Side-chain swaps in a nanobody designed against a DUF930 protein

The target is a DUF930 domain-containing protein from Stappiaceae.

Target sequence: MSATGYYASDVLKDPRSSQARQALTQVTGDDRIEQLCALEAMEQVRHTLPDFRPTRLVPHALRNSFRKDNVVFAPAGALRSNRIWYEIAYKCQLDAGGSAITAFEYALGAPIVRAQWDELGLAPIH

Starting nanobody, numbered sequentially like the target: QVQLQESGGGLVQAGGSLRLSCAASGNTDGILSLGWYRQAPGKEREFVAAILAFGGTDYADSVKGRFTISRDNAKNTVYLQMNSLKPEDTAVYYCASGNGRYWGQGTQVTVSS

The predicted pose of the binder on its target:
Amino acid sequence: MSATGYYASDVLKDPRSSQARQALTQVTGDDRIEQLCALEAMEQVRHTLPDFRPTRLVPHALRNSFRKDNVVFAPAGALRSNRIWYEIAYKCQLDAGGSAITAFEYALGAPIVRAQWDELGLAPIH
Amino acid sequence: QVQLQESGGGLVQAGGSLRLSCAASGNTDGILSLGWYRQAPGKEREFVAAILAFGGTDYADSVKGRFTISRDNAKNTVYLQMNSLKPEDTAVYYCASGNGRYWGQGTQVTVSS
């Protein structure tokens, strides 16, 4: 799914979204960029897939995420929605300053086998 | 339902090459990645290579530079080109989805010295 709009910046600018803003102000550098991209991935899913209620995302659940230039790649992450962990992949491009998303693409996969959740560090409770 | 079918295994001399194929059939909409794993007798199954969403690839250190994973989207098939084979590459090779839900039955690769 290729994005035609971006939500994370608007969520962080909204005065009513203080919890998300506080979480991002507590991290810097690559961790902040990774969390910004994870927030965008969850919002993209929430806005485009009406049955999904994303609550958590682990960018490196199955394979490490990484950054090349101003692009964050999460090729094998996990997204929590409705008590199930799903495989998710995304590609998140940022501006030169790392503050705004300029391109985003994601793909949502089938649920991750329950037997793997503990090994991958994926909490079974919501 | 998804089925994964491996082929291309066999006996080869050290220094030789083999190409494994993994054909995916059924409803593949939920499969973001496919990969190869191998298991030698008495050892745990280990990761070999994967082709990921957006065309990325990942390799175990022990096979980097010798193995190449590729994909033919028209055939729903993933390939593992194995070059410069060594006796320690001897194993049953399995194709599997990244979410762990689908596994092939395996194909034997035997590298003689």

All structures and binding effects described here are computed predictions, and none has been measured.

What does N99G do in the nanobody's CDR3? It is predicted to improve binding. Asparagine lay against target I112, and glycine gives that up, but it keeps the backbone hydrogen bond to target V113 and adds one to target E87. Glycine's flexibility may let the main chain reach both partners. This mutant becomes the template, the design on which further swaps are made.

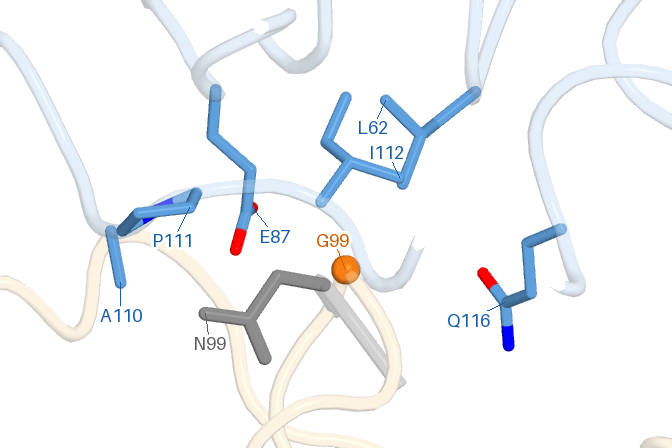
N99G near target E87, I112 and Q116, with the old side chain in gray, the new one in orange and target residues in blue. Throughout, dashed lines are the polar contacts of just the one model drawn; a bond that most other predictions lack is treated as absent in the text.

How does G98R fare, one position earlier? It ranks lower than the template. Glycine only grazed target L62, E87 and Q116. Arginine donates a hydrogen bond to the L62 backbone, and binder R101 and Y102 gain contact with target A110, but binder F47 loses touch with target R63. Fitting in so long a side chain may cost more than the new bond repays.

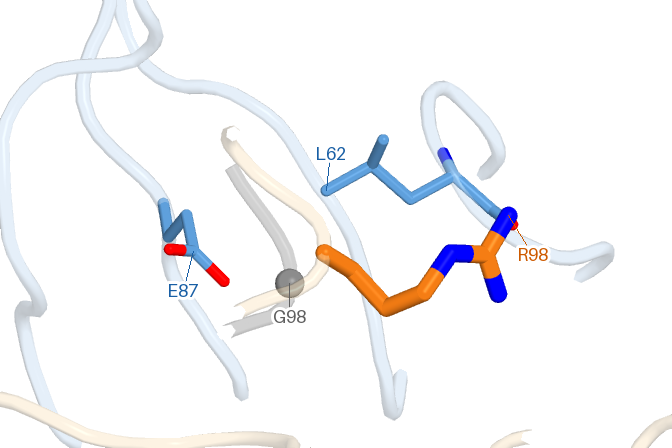
G98R with target L62 and E87.

What about L52I, an exchange of isomers in CDR2? The swap is predicted to impair binding. Both side chains rest against target R63 and P75, so the contacts offer no explanation. Isoleucine branches closer to the backbone and may fit this spot less comfortably.

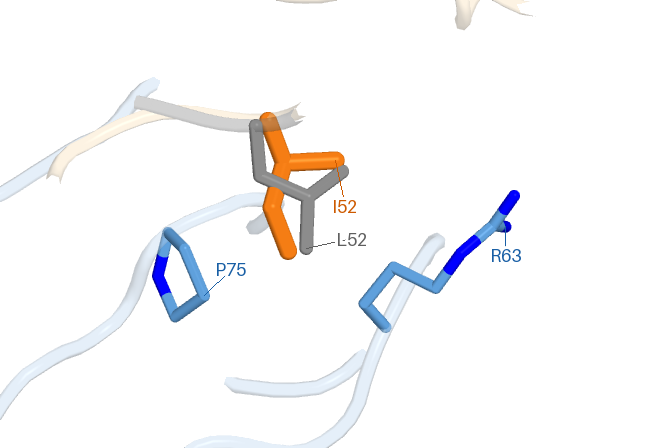
L52I with target R63 and P75.

What happens with G99V in CDR3? Predicted binding falls sharply, and the nanobody can no longer be placed reliably on the target. Glycine's backbone bonded to target E87 and V113. Valine restricts the main chain and may disfavor the shape those bonds need.

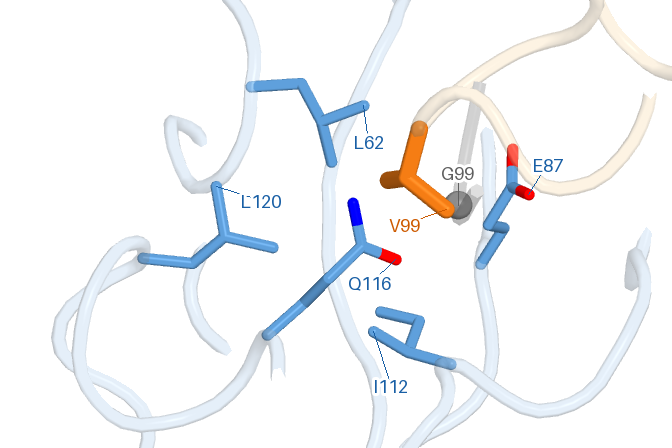
G99V with target L62, E87, I112 and Q116.

Where does F54N+G100N, spanning CDR2 and CDR3, leave the design? It ranks far lower, with no dependable binding arrangement. The F54 ring covered target F73, P75, A89, Y90, K91 and E105, while G100 only brushed target V113 and Q116. A small amide is probably a poor substitute for that ring, but this pair alone cannot apportion the loss.

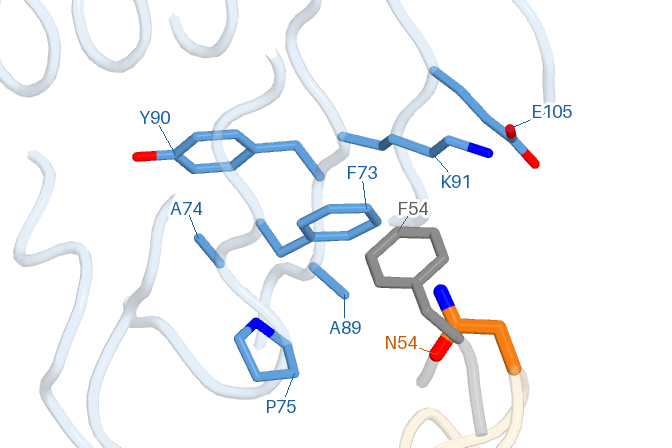
F54N, laid onto the template's pose, with target F73, P75, A89, Y90 and K91.

And A50W+A53I, both in CDR2? Together they are predicted to destabilize the complex severely, leaving its geometry uncertain. A50 sat at the fringe of target R63, and A53 lay against target P75. Both replacements add bulk, so crowding is plausible at either site.

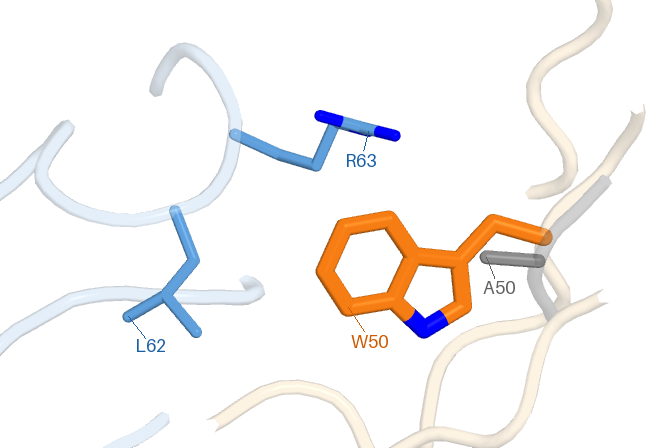
A50W with target L62 and R63.

What does G100N do by itself? It is predicted to diminish binding. Asparagine makes fuller contact with target Q116 than glycine did, and binder R101 reaches target V113, but the backbone hydrogen bond between binder G99 and V113 disappears. A side chain here seems to disturb its neighbor's main chain. The drop is milder than with F54N+G100N, suggesting that F54N added harm of its own.

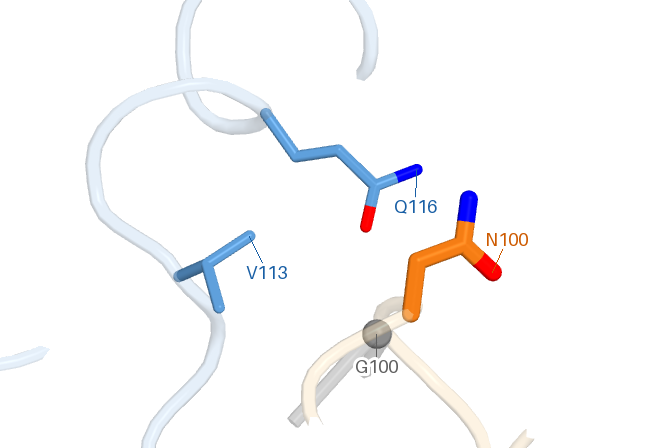
G100N with target V113 and Q116.

How does F54W+G99N compare? This mutant ranks far below the template and yields no trustworthy model of the complex. It alters both the ring lying across target F73, P75 and A89 through K91, and the glycine bonded to target E87 and V113. Since G99N merely restores the starting residue, which did allow a modelled interface, suspicion falls mainly on tryptophan, whose larger ring may not fit.

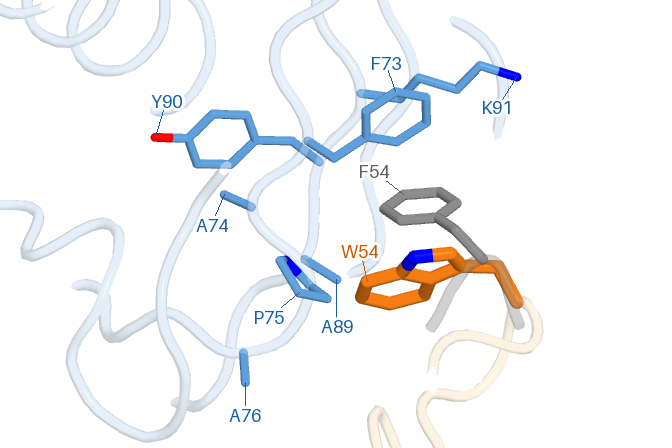
F54W, laid onto the template's pose, with target F73, P75, A89, Y90 and K91.

What follows from A53S in CDR2? Binding is predicted to be greatly impaired, and no convincing docked arrangement emerges. Alanine's methyl group met the nonpolar ring of target P75. Serine may bring a hydroxyl into a snug spot where it has no partner, though the contacts do not establish why so small a change costs so much.

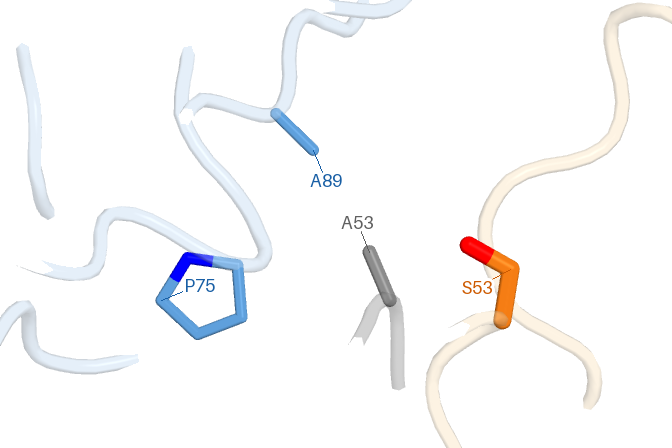
A53S, laid onto the template's pose, with target P75 and A89.

What is the effect of D58W, further along CDR2? The swap is predicted to destabilize the complex strongly, and the nanobody's placement becomes unreliable. Aspartate lay against target R63 and formed a salt bridge with it. Tryptophan can stack on arginine in other settings, but here the lost charge, the added bulk or both appear to outweigh that possibility.

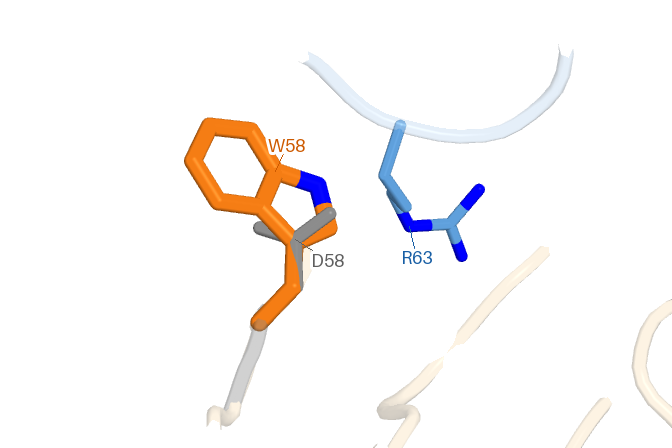
D58W, laid onto the template's pose, with target R63.

How does the CDR2 pair A50V+A53V turn out? It ranks much lower, again without a credible bound structure. The alanines sat near target R63 and against target P75, respectively, and valine adds branching at each site. Every mutant replacing A53 has fared badly, consistent with a tight fit there. A50 has never been changed alone, so its tolerance remains unknown.

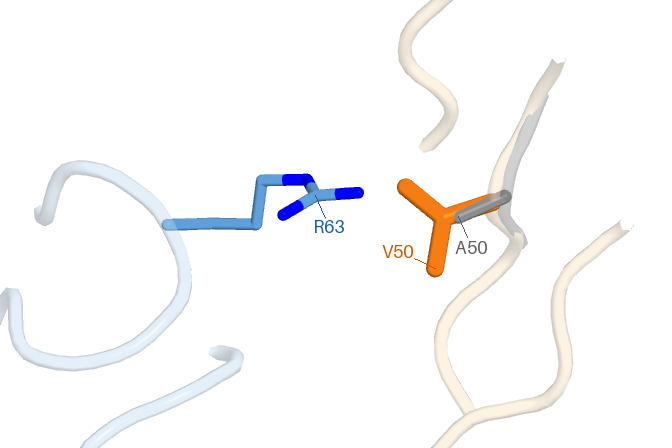
A50V, laid onto the template's pose, with target R63.

What does G100D bring to CDR3? It is predicted to diminish binding drastically, leaving the bound position unresolved. Glycine made only glancing contact with target V113 and Q116. Aspartate is about the size of asparagine yet does worse, so its negative charge may compound the cost of losing a flexible glycine.

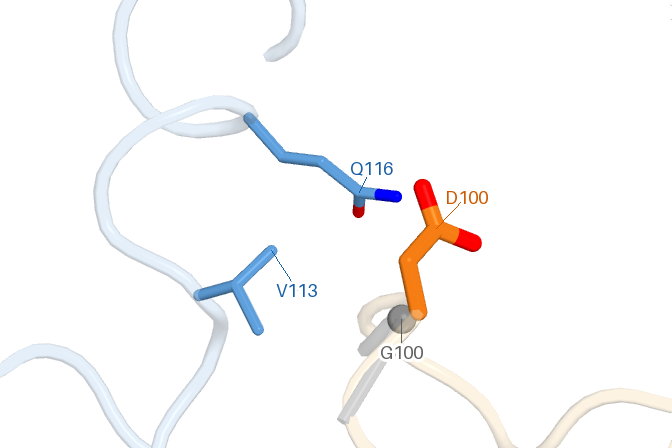
G100D, laid onto the template's pose, with target V113 and Q116.

And G99F, an aromatic ring in the same loop? Predicted binding is essentially unchanged, and the template keeps glycine. The backbone bonds from position 99 to target E87 and V113 give way to one with target Q116, while phenylalanine nestles against target L62, R63, A76 and E87. Binder S33 gains a hydrogen bond to E87, and binder R101 meets V113. These new contacts seem to offset the lost ones, so size alone cannot explain the valine result.

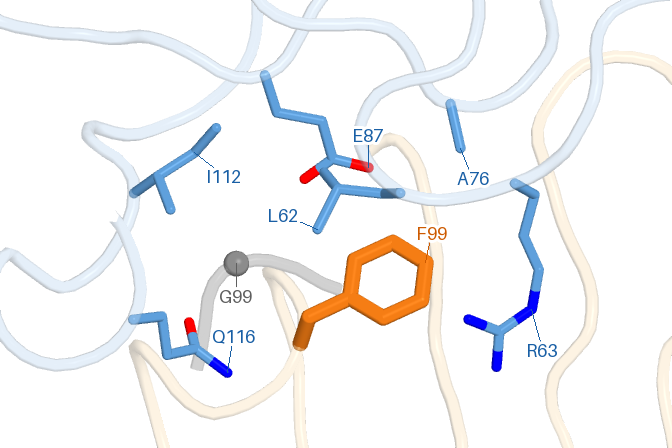
G99F with target L62, R63, A76, E87 and Q116.

What comes of G30I in CDR1? It is predicted to boost binding. Glycine offered only a backbone hydrogen bond to target A110. Isoleucine keeps that bond and lays its side chain over target G109 and A110, small residues that leave room for a nonpolar cover. That gain apparently outweighs binder R101 slipping away from target P111. The template now carries G30I+N99G.

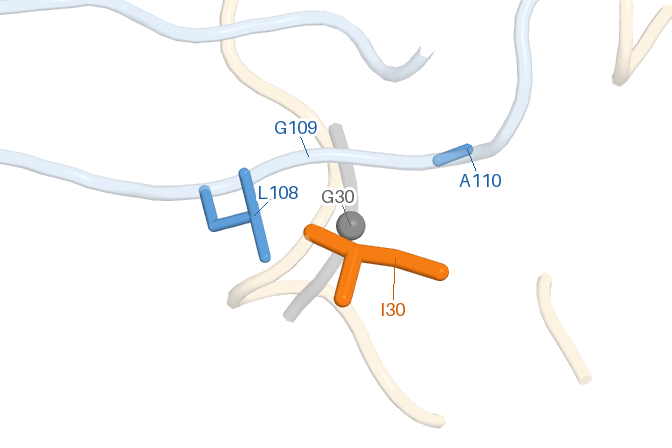
G30I with target L108, G109 and A110.

How does G98A+R101F in CDR3 compare with this template? It ranks higher. A98, like glycine, only skims target L62, E87 and Q116. Where arginine touched target A110, phenylalanine rests on target P111, and binder Y102 takes up the contact with A110. Aromatic rings pair well with proline, which may explain the gain, but neither swap was tested alone. Both join the template.

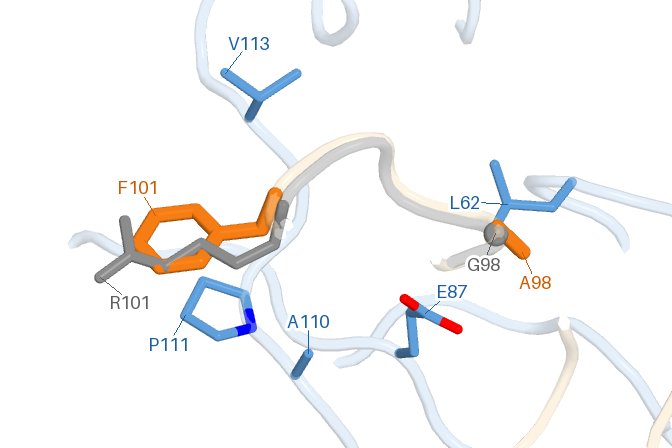
G98A+R101F with target L62, E87, A110, P111 and V113.

What does G99A do in this setting? It is predicted to impair binding severely, and the complex cannot be modelled with confidence. Glycine still held the backbone bonds to target E87 and V113. Alanine, like valine, may hinder that arrangement without reaching the substitute contacts that phenylalanine found in an earlier template.

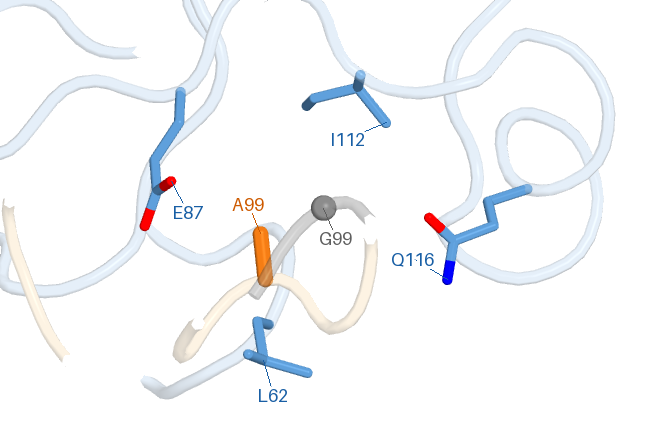
G99A with target L62, E87, I112 and Q116.

What about L32W in CDR1? This mutant ranks far lower, with no reliable placement on the target. Leucine was tucked against target E87, I88, A107, L108 and G109, across neighboring strands. Tryptophan is also hydrophobic, but its broad, rigid ring is probably too large for that space, and the template retains leucine.

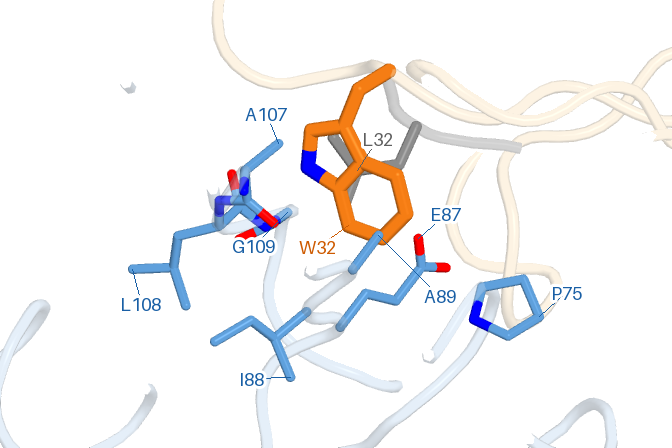
L32W with target E87, I88, A107, L108 and G109.

The best design overall carries G30I+G98A+N99G+R101F. It ranks far higher than the starting nanobody, and its interface is predicted with confidence.

Its sequence is: QVQLQESGGGLVQAGGSLRLSCAASGNTDIILSLGWYRQAPGKEREFVAAILAFGGTDYADSVKGRFTISRDNAKNTVYLQMNSLKPEDTAVYYCASAGGFYWGQGTQVTVSS

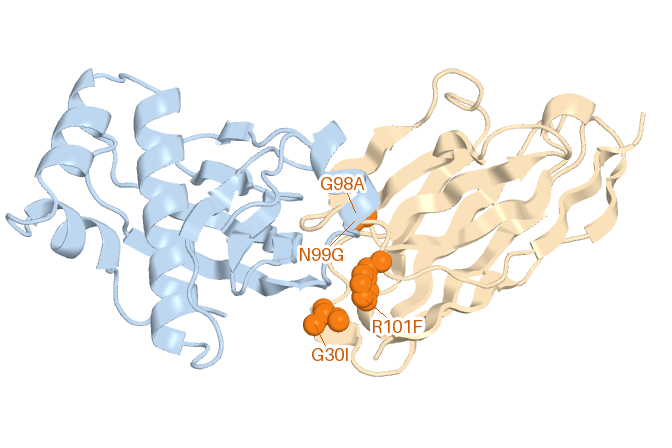
The whole final complex, with the target in pale blue, the binder in pale orange and side chains that differ from the start as orange spheres.

So what does this target want from a binder? The predictions favor closely fitted nonpolar side chains over its strands and adjoining loops. In CDR1, that means I30 covering target G109 and A110 while keeping its backbone bond, and L32 lying between target I88 and L108. In CDR2, it means L52 and a small A53 against target P75, the F54 ring across target F73 and A89 through K91, and an acidic D58 paired with target R63. In CDR3, the models favor G99 for backbone bonds to target E87 and V113, with phenylalanine a roughly equal alternative where tested, and glycine at 100. They also favor A98 and F101 as a pair, with F101 on target P111 and Y102 on target A110.

In the binder, the predictions argue against tryptophan at 32, 58 and probably 54, isoleucine at 52, serine at 53, arginine at 98, alanine or valine at 99, and asparagine or aspartate at 100. Asparagine at 54 and enlarging both 50 and 53 also look unfavorable, though that evidence comes from paired swaps. Added surface looks most promising where it leaves the backbone hydrogen bonds and the salt bridge intact.